# Shaping a minibinder for a DUF615 domain-containing protein

This site on a bacterial DUF615 domain-containing protein mixes hydrophobic side chains with acidic and basic ones. A binder must cover the greasy patches without stripping water from charges it cannot pair.

Target sequence: MTKQKEEEFEKPSKSQKKREMSELLSIVKELEALSLKELEVSLDQGLKQKIIELQRIKKGSAKKRQRQHIVKFLSKQDFLFATEDLARLKNSKTAKNQSFREIEILRERLLSNQEEAFESLKDSCPNIDMRKMRTLINLAQQEDEAGSRRNYRELFKVLRNAKELSAKTG

Starting binder, 77 residues in three helices: SEEDEEDEERAAREIRRLVSAIDYQIFYLGDDAVDDLVEEYDRIMDARAAGAPPSDVIRALRRVLFALLRISRELAR

This is the structural model for those sequences.
């Protein structure tokens, strides 16, 4: 038994599997609560059909069996993007998302070298070091999408912090 | 071969989709809140740039996205 020098991988315990299935059931219940419009934007066709069928079952053992069917379907399939789509849908309704969308737009305009974006930043954040900002923008523009994009993320963080500081001092 | 080109394109598409989802969650959550996962994400993408097999990259990115989504769901409560 010489596993000590190899990579340490944990095998899912019975408790971990139970927790994972409980999490999947929670996701199924959230999907069940979506309107037909919300389902149209989020889901692959197979999962969507199963959720619509679930919504039509009023109560009882048939409804419980359909939920378990969908949980099993998700456990064997790629539920990751369905969960991510659900998260984006929920986030789209928050003020936090609206603020972050504004920062995302500003970043893209700066990365596209739109002069109005630089003027807007300078006006809204007068204490910002524009020399350092232009350096960071140049570094982000040089990053390859196929690799890590550390400066691209740092640019968002710097813009968010600058806007938060300006809001507090106003 | 044609079959190999299709497999490579499919893997690249999945990686791009995973990267898009991971970037969104990091931006929304704030990278200070999930800095361990951001470090792991950067290591995975550095390995991709260094030629790591696409299947290994996909597997690792899926673990990162799964973890980010769990955090996102916990904070929404």

All structures and binding effects here are computed estimates, and none has been tested experimentally. Each design mutates the incumbent, the best binder so far. Mutated residues belong to the binder, and the residues they touch belong to the target.

## 1. Y24E

Q: Binder Tyr24 lies against Arg88 and hydrogen-bonds to Asn91 and Asn97. What does Y24E do?

A: It is predicted to impair binding severely, and no reliable complex emerges. Pairing opposite charges apparently cannot replace the ring and its hydroxyl.

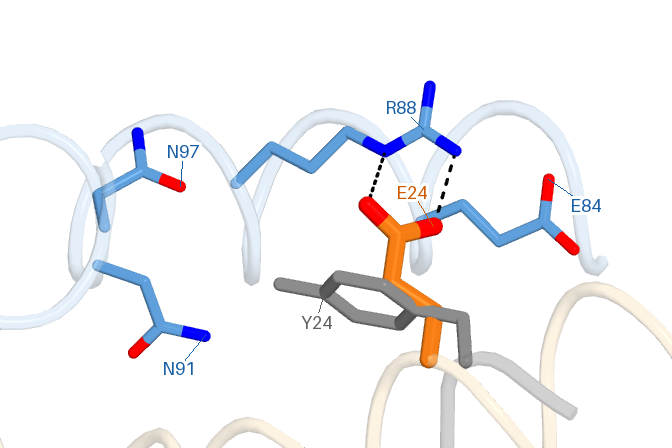
Y24E, with the old side chain gray, the new one orange, and target residues including Arg88, Asn91 and Asn97 blue. The close-ups each come from a single predicted structure, whose polar contacts are dashed; the discussion ignores those that don't recur across predictions.

## 2. F27Y

Q: Phe27 contacts Arg107, Arg153 and Phe156. How does F27Y fare?

A: Predicted binding is essentially unchanged, so the incumbent stays. Tyrosine touches Phe100 and hydrogen-bonds to Arg107, to no evident advantage.

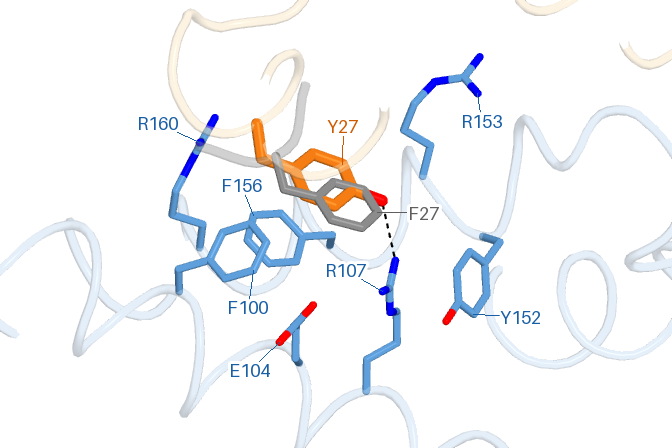
F27Y with target Phe100, Arg107, Arg153 and Phe156.

## 3. S20D

Q: Ser20 only grazes Arg88. What follows from S20D?

A: The mutation is predicted to improve binding and is carried forward. Aspartate also just grazes Arg88, so direct contacts do not explain the gain, although longer-range attraction might.

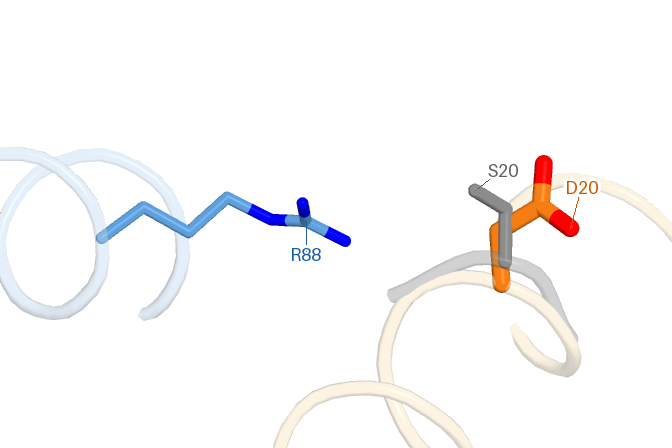
S20D with target Arg88.

## 4. R17V/Q25K/R73K

Q: Arg17 rests on Phe81, Gln25 brushes Glu84 and Ala87, and Arg73 forms a salt bridge with Glu30. What does R17V/Q25K/R73K do?

A: It is predicted to destabilize the complex greatly. The binder shifts, Val17 scarcely reaches Phe81, and neither lysine finds a lasting partner. Any of these mutations could contribute.

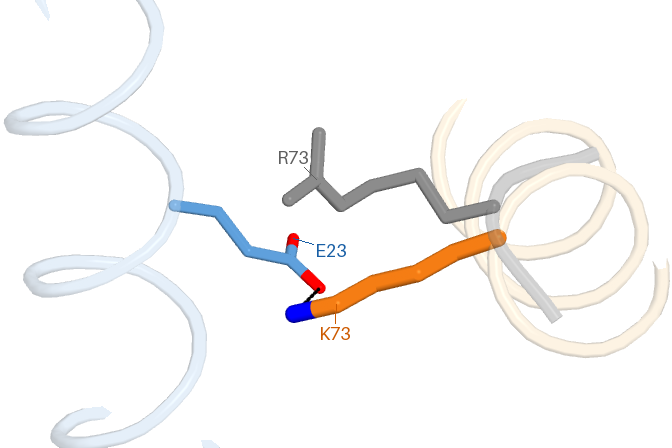
R73K with target Glu23, the old binder overlaid on the new pose.

## 5. L18P/I26V/L69A

Q: Leu18 contacts Phe81, Ile26 skims Arg153, and Leu69 meets Leu80, Thr83 and Glu84. How does L18P/I26V/L69A compare?

A: Together they are predicted to impair binding sharply. Pro18 touches Leu80, Val26 disengages, and Ala69 hardly reaches Thr83. Lost hydrophobic packing and helix strain from proline are both plausible causes.

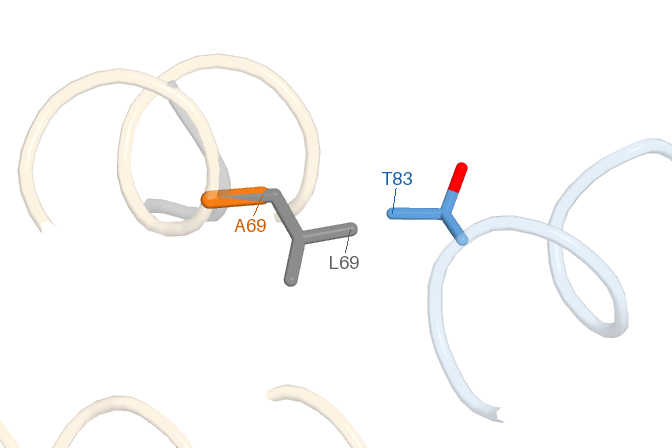
L69A with target Thr83, the old binder overlaid on the new pose.

## 6. R62E

Q: Arg62 forms a salt bridge with Asp78 and leans on Leu80. What happens when R62E reverses its charge?

A: The reversal is predicted to impair binding. Glu62 still meets Leu80 but loses the bridge, which probably matters in this background.

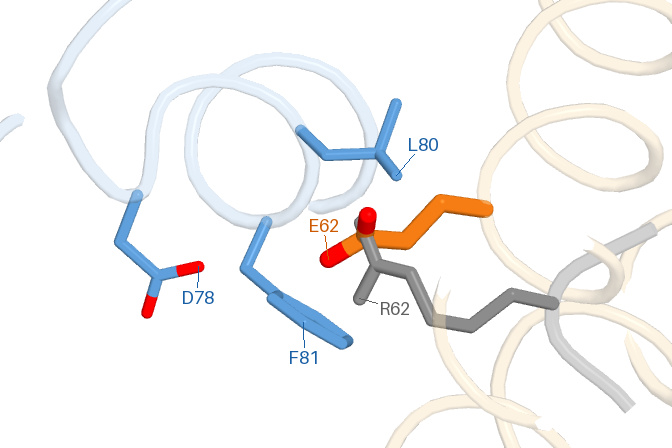
R62E with target Asp78, Leu80 and Phe81.

## 7. D31E

Q: Asp31 lightly touches Lys157. What does the longer acid of D31E change?

A: Predicted stability holds level, and the incumbent stands. Glu31 gains a salt bridge with Arg153, perhaps offset by the cost of shedding water and ordering a flexible chain.

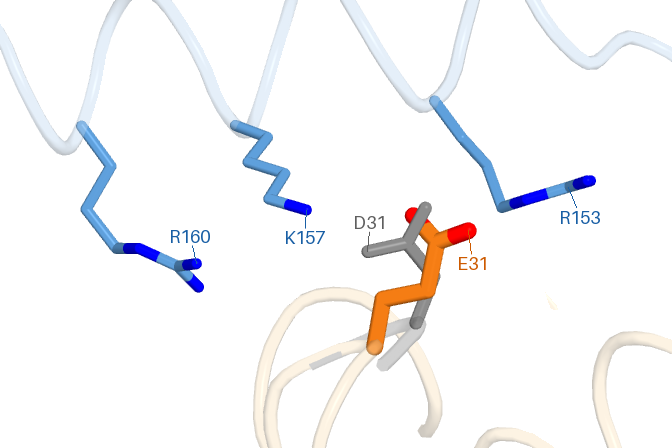
D31E with target Arg153, Lys157 and Arg160.

## 8. A21S

Q: Ala21 sits against Glu84. What is the effect of A21S?

A: It is predicted to destabilize the complex. Serine hydrogen-bonds to Glu84, but binder Tyr28 loses contact with target Phe100. The hydroxyl may disturb a close fit.

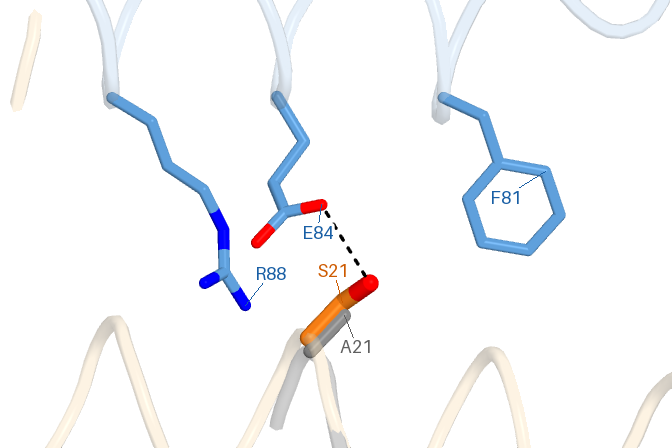
A21S with target Phe81, Glu84 and Arg88.

## 9. Q25K/G30Y/D32W

Q: Gln25 brushes Glu84 and Ala87, loop residue Gly30 grazes Arg160, and Asp32 pairs with Lys157. How does Q25K/G30Y/D32W fare?

A: The combination is predicted to impair binding severely, leaving no dependable placement. Removing a salt bridge or crowding the turn with large rings could be responsible.

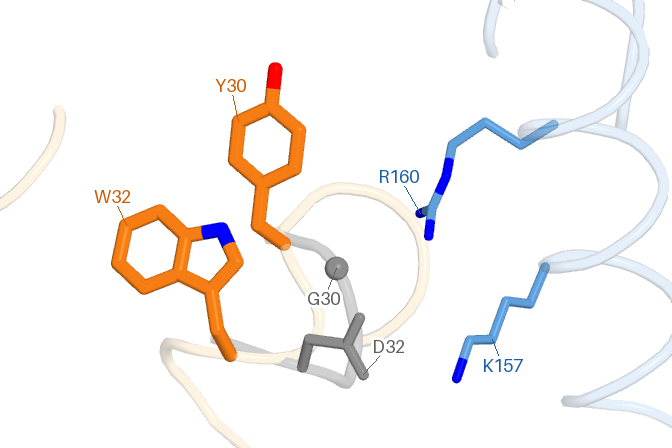
G30Y/D32W with target Lys157 and Arg160, the variant overlaid on the earlier pose.

## 10. F27V/Y28D/G30T

Q: Phe27 contacts Phe100, Arg107, Tyr152, Arg153 and Phe156. Tyr28 lies against Asn91, Lys96 and Phe100 and hydrogen-bonds to Thr94, while Gly30 grazes Arg160. What does F27V/Y28D/G30T do?

A: It is predicted to destabilize the complex greatly. Val27 retains Phe100 and Phe156, and Thr30 remains peripheral. Asp28 trades its predecessor's ring packing for a salt bridge with Lys96, plausibly a poor exchange, though not tested alone.

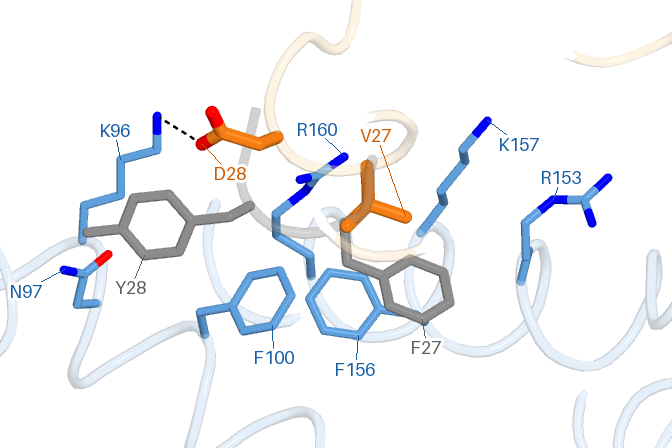
F27V/Y28D with target Lys96, Phe100 and Phe156.

## 11. L18Q/R48M/L65Y

Q: Leu18 touches Phe81, Arg48 touches Ala146, and Leu65 touches Leu80. What follows from L18Q/R48M/L65Y?

A: These mutations are predicted to impair binding heavily, and the binder cannot be placed reliably. Polar glutamine and bulky tyrosine may fit the hydrophobic patch poorly.

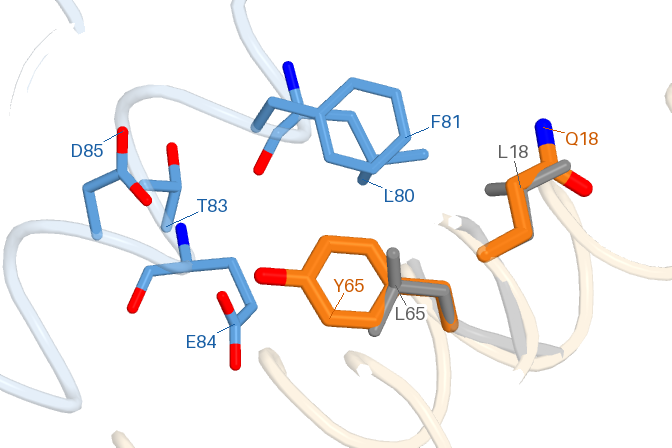
L18Q/L65Y with target Leu80 and Phe81, the variant overlaid on the earlier pose.

## 12. Y24E

Q: With binder Asp20 present, Tyr24 contacts Arg88 and Phe100 and hydrogen-bonds to Asn91. What does Y24E do here?

A: Again it is predicted to impair binding severely, with no trustworthy complex. The repetition suggests that this position needs its ring.

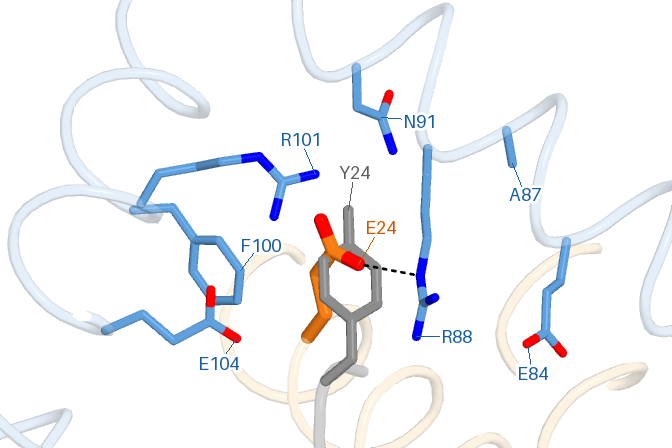
Y24E with target Arg88, Asn91 and Phe100.

## 13. Y28W

Q: Tyr28, at the end of helix 1, meets Asn91, Lys96 and Phe100 and hydrogen-bonds to Thr94. How does Y28W compare?

A: Tryptophan is predicted to stabilize the complex and joins the incumbent. It keeps the packing and a backbone hydrogen bond with Lys96, adds contact with Asn97, and hydrogen-bonds to Asn91 instead of Thr94. Its broader ring probably covers this surface more fully.

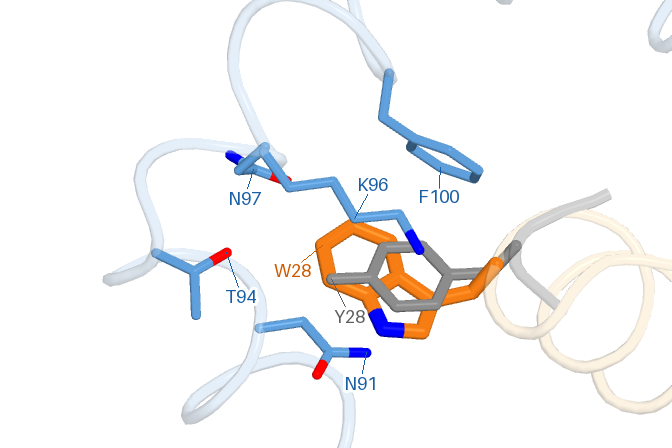
Y28W with target Asn91, Lys96, Asn97 and Phe100.

## 14. F27A/R62E/F66L

Q: Phe27 spans Phe100, Arg107, Tyr152, Arg153 and Phe156. Arg62 pairs with Asp78 and touches Leu80, and Phe66 contacts Glu20, Phe79 and Leu80. What does F27A/R62E/F66L do?

A: The set is predicted to improve binding, and all three are kept. Ala27 retains Phe100 and Phe156, Glu62 hydrogen-bonds to Gln77, and both Glu62 and Leu66 touch Leu80. R62E alone was unfavorable, so its companions may outweigh or alter its effect.

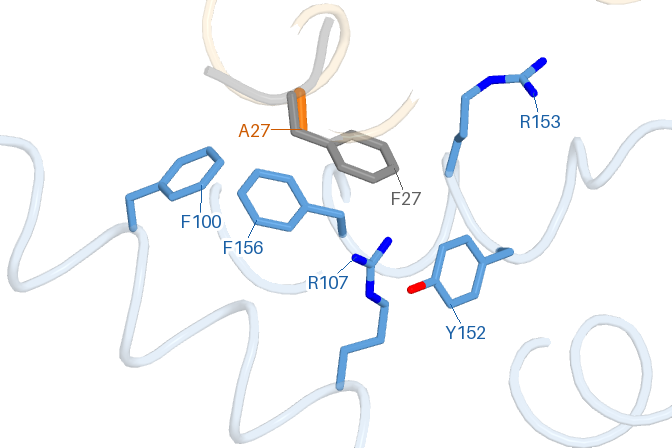
F27A with target Phe100, Arg153 and Phe156.

## 15. R16G/Y24F/A76L

Q: Arg16 skims Glu145, Tyr24 contacts Arg88 and Phe100 and hydrogen-bonds to Asn91, and Ala76 has no regular partner. How does R16G/Y24F/A76L fare?

A: It is predicted to destabilize the complex. Gly16 disengages, Leu76 reaches Lys90, and Phe24 keeps its packing and adds Glu104 but loses the Asn91 bond. The missing hydroxyl or a helix loosened by glycine could explain this.

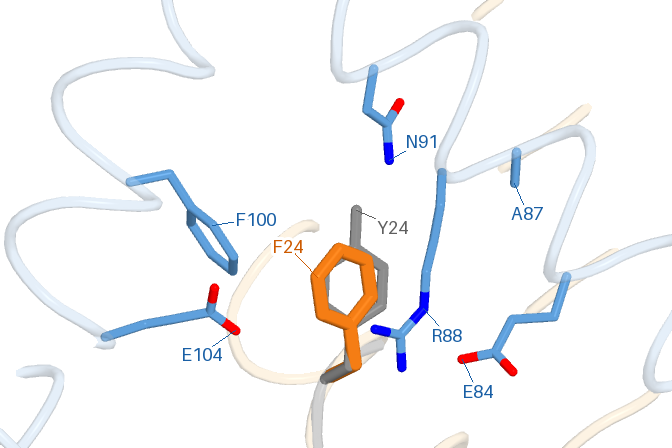
Y24F with target Arg88, Asn91, Phe100 and Glu104.

## 16. A27F

Q: Ala27 touches Phe100 and Phe156. What happens when A27F restores the ring?

A: Predicted binding barely moves, so alanine stays. Contacts with Arg107, Tyr152 and Arg153 return, while binder Asp23 and Gln25 lose target Arg149 and Glu84, respectively. Design 14's gain therefore probably arose from its helix 3 pair, R62E/F66L.

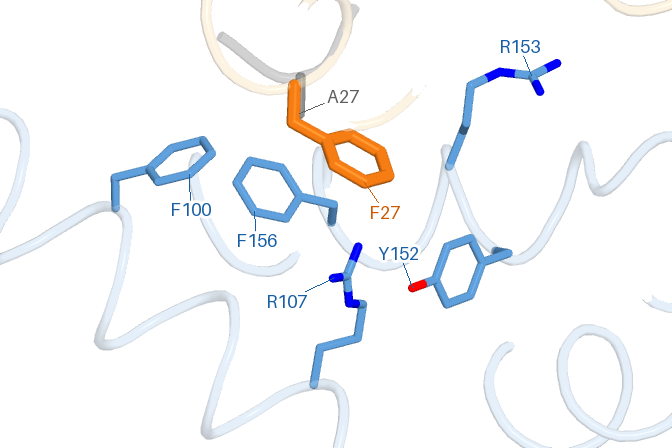
A27F with target Arg107, Tyr152 and Arg153.

## 17. D46Q

Q: Asp46 hydrogen-bonds to Ser148 and forms a salt bridge with Arg150. What does D46Q change?

A: The complex is predicted to be about as stable, and the incumbent remains. Gln46 loses both contacts, but binder Asp42 gains a hydrogen bond to target Ser148, possibly compensating.

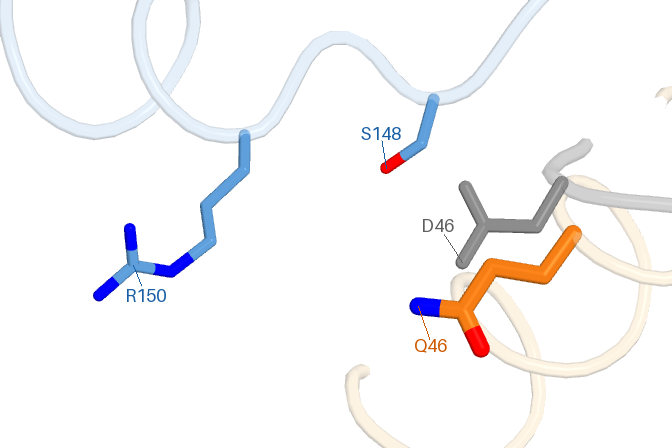
D46Q with target Ser148 and Arg150.

## 18. D20A/R63E/L65E

Q: Asp20 grazes Arg88 and Arg149, Arg63 has no lasting partner, and Leu65 rests on Leu80. What follows from D20A/R63E/L65E?

A: The trio is predicted to impair binding greatly. The binder shifts, and none of the new residues holds a target contact. Charging a hydrophobic position and removing Asp20 may both contribute.

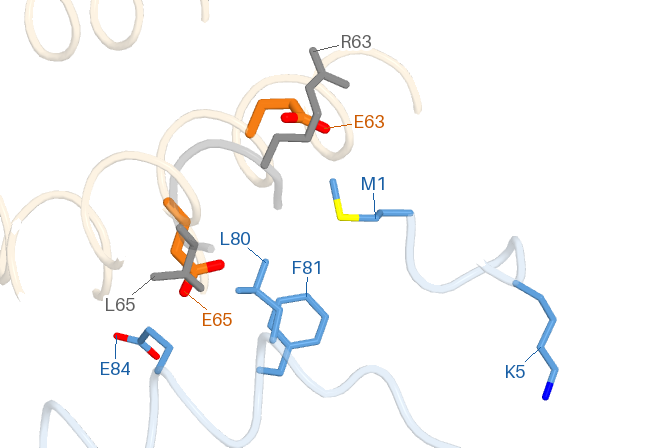
R63E/L65E with target residues including Leu80, Phe81 and Glu84.

## The final design

The best is design 14, carrying S20D/F27A/Y28W/R62E/F66L, a set predicted to improve binding greatly over the start.

Final sequence: SEEDEEDEERAAREIRRLVDAIDYQIAWLGDDAVDDLVEEYDRIMDARAAGAPPSDVIRALERVLLALLRISRELAR

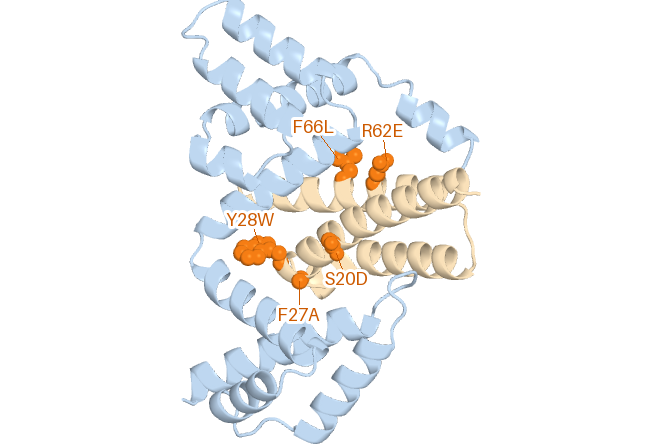
The final complex, with the target pale blue, the binder pale orange, and side chains that differ from the start as orange spheres.

## What this target wants

On binder helix 1, the predictions favor aromatics that also hydrogen-bond: Tyr24 and Trp28, which together cover target Arg88, Asn91, Lys96 and Phe100. They also prefer aspartate at position 20 and alanine at 21, while 27 accepts alanine, phenylalanine or tyrosine.

Around target Leu80 and Phe81, the favored design places leucines at binder positions 18, 65, 66 and 69, and its Arg73 pairs with target Glu30. The evidence for these comes only from combined mutations.

Acids on binder helix 2 face basic target residues, yet adding a salt bridge at position 31 or removing one at 46 makes little predicted difference. The predictions argue against replacing the rings at 24 and 28 with acids, putting serine at 21 and, less certainly, shrinking the leucines, making them polar, or introducing proline or glycine into helix 1.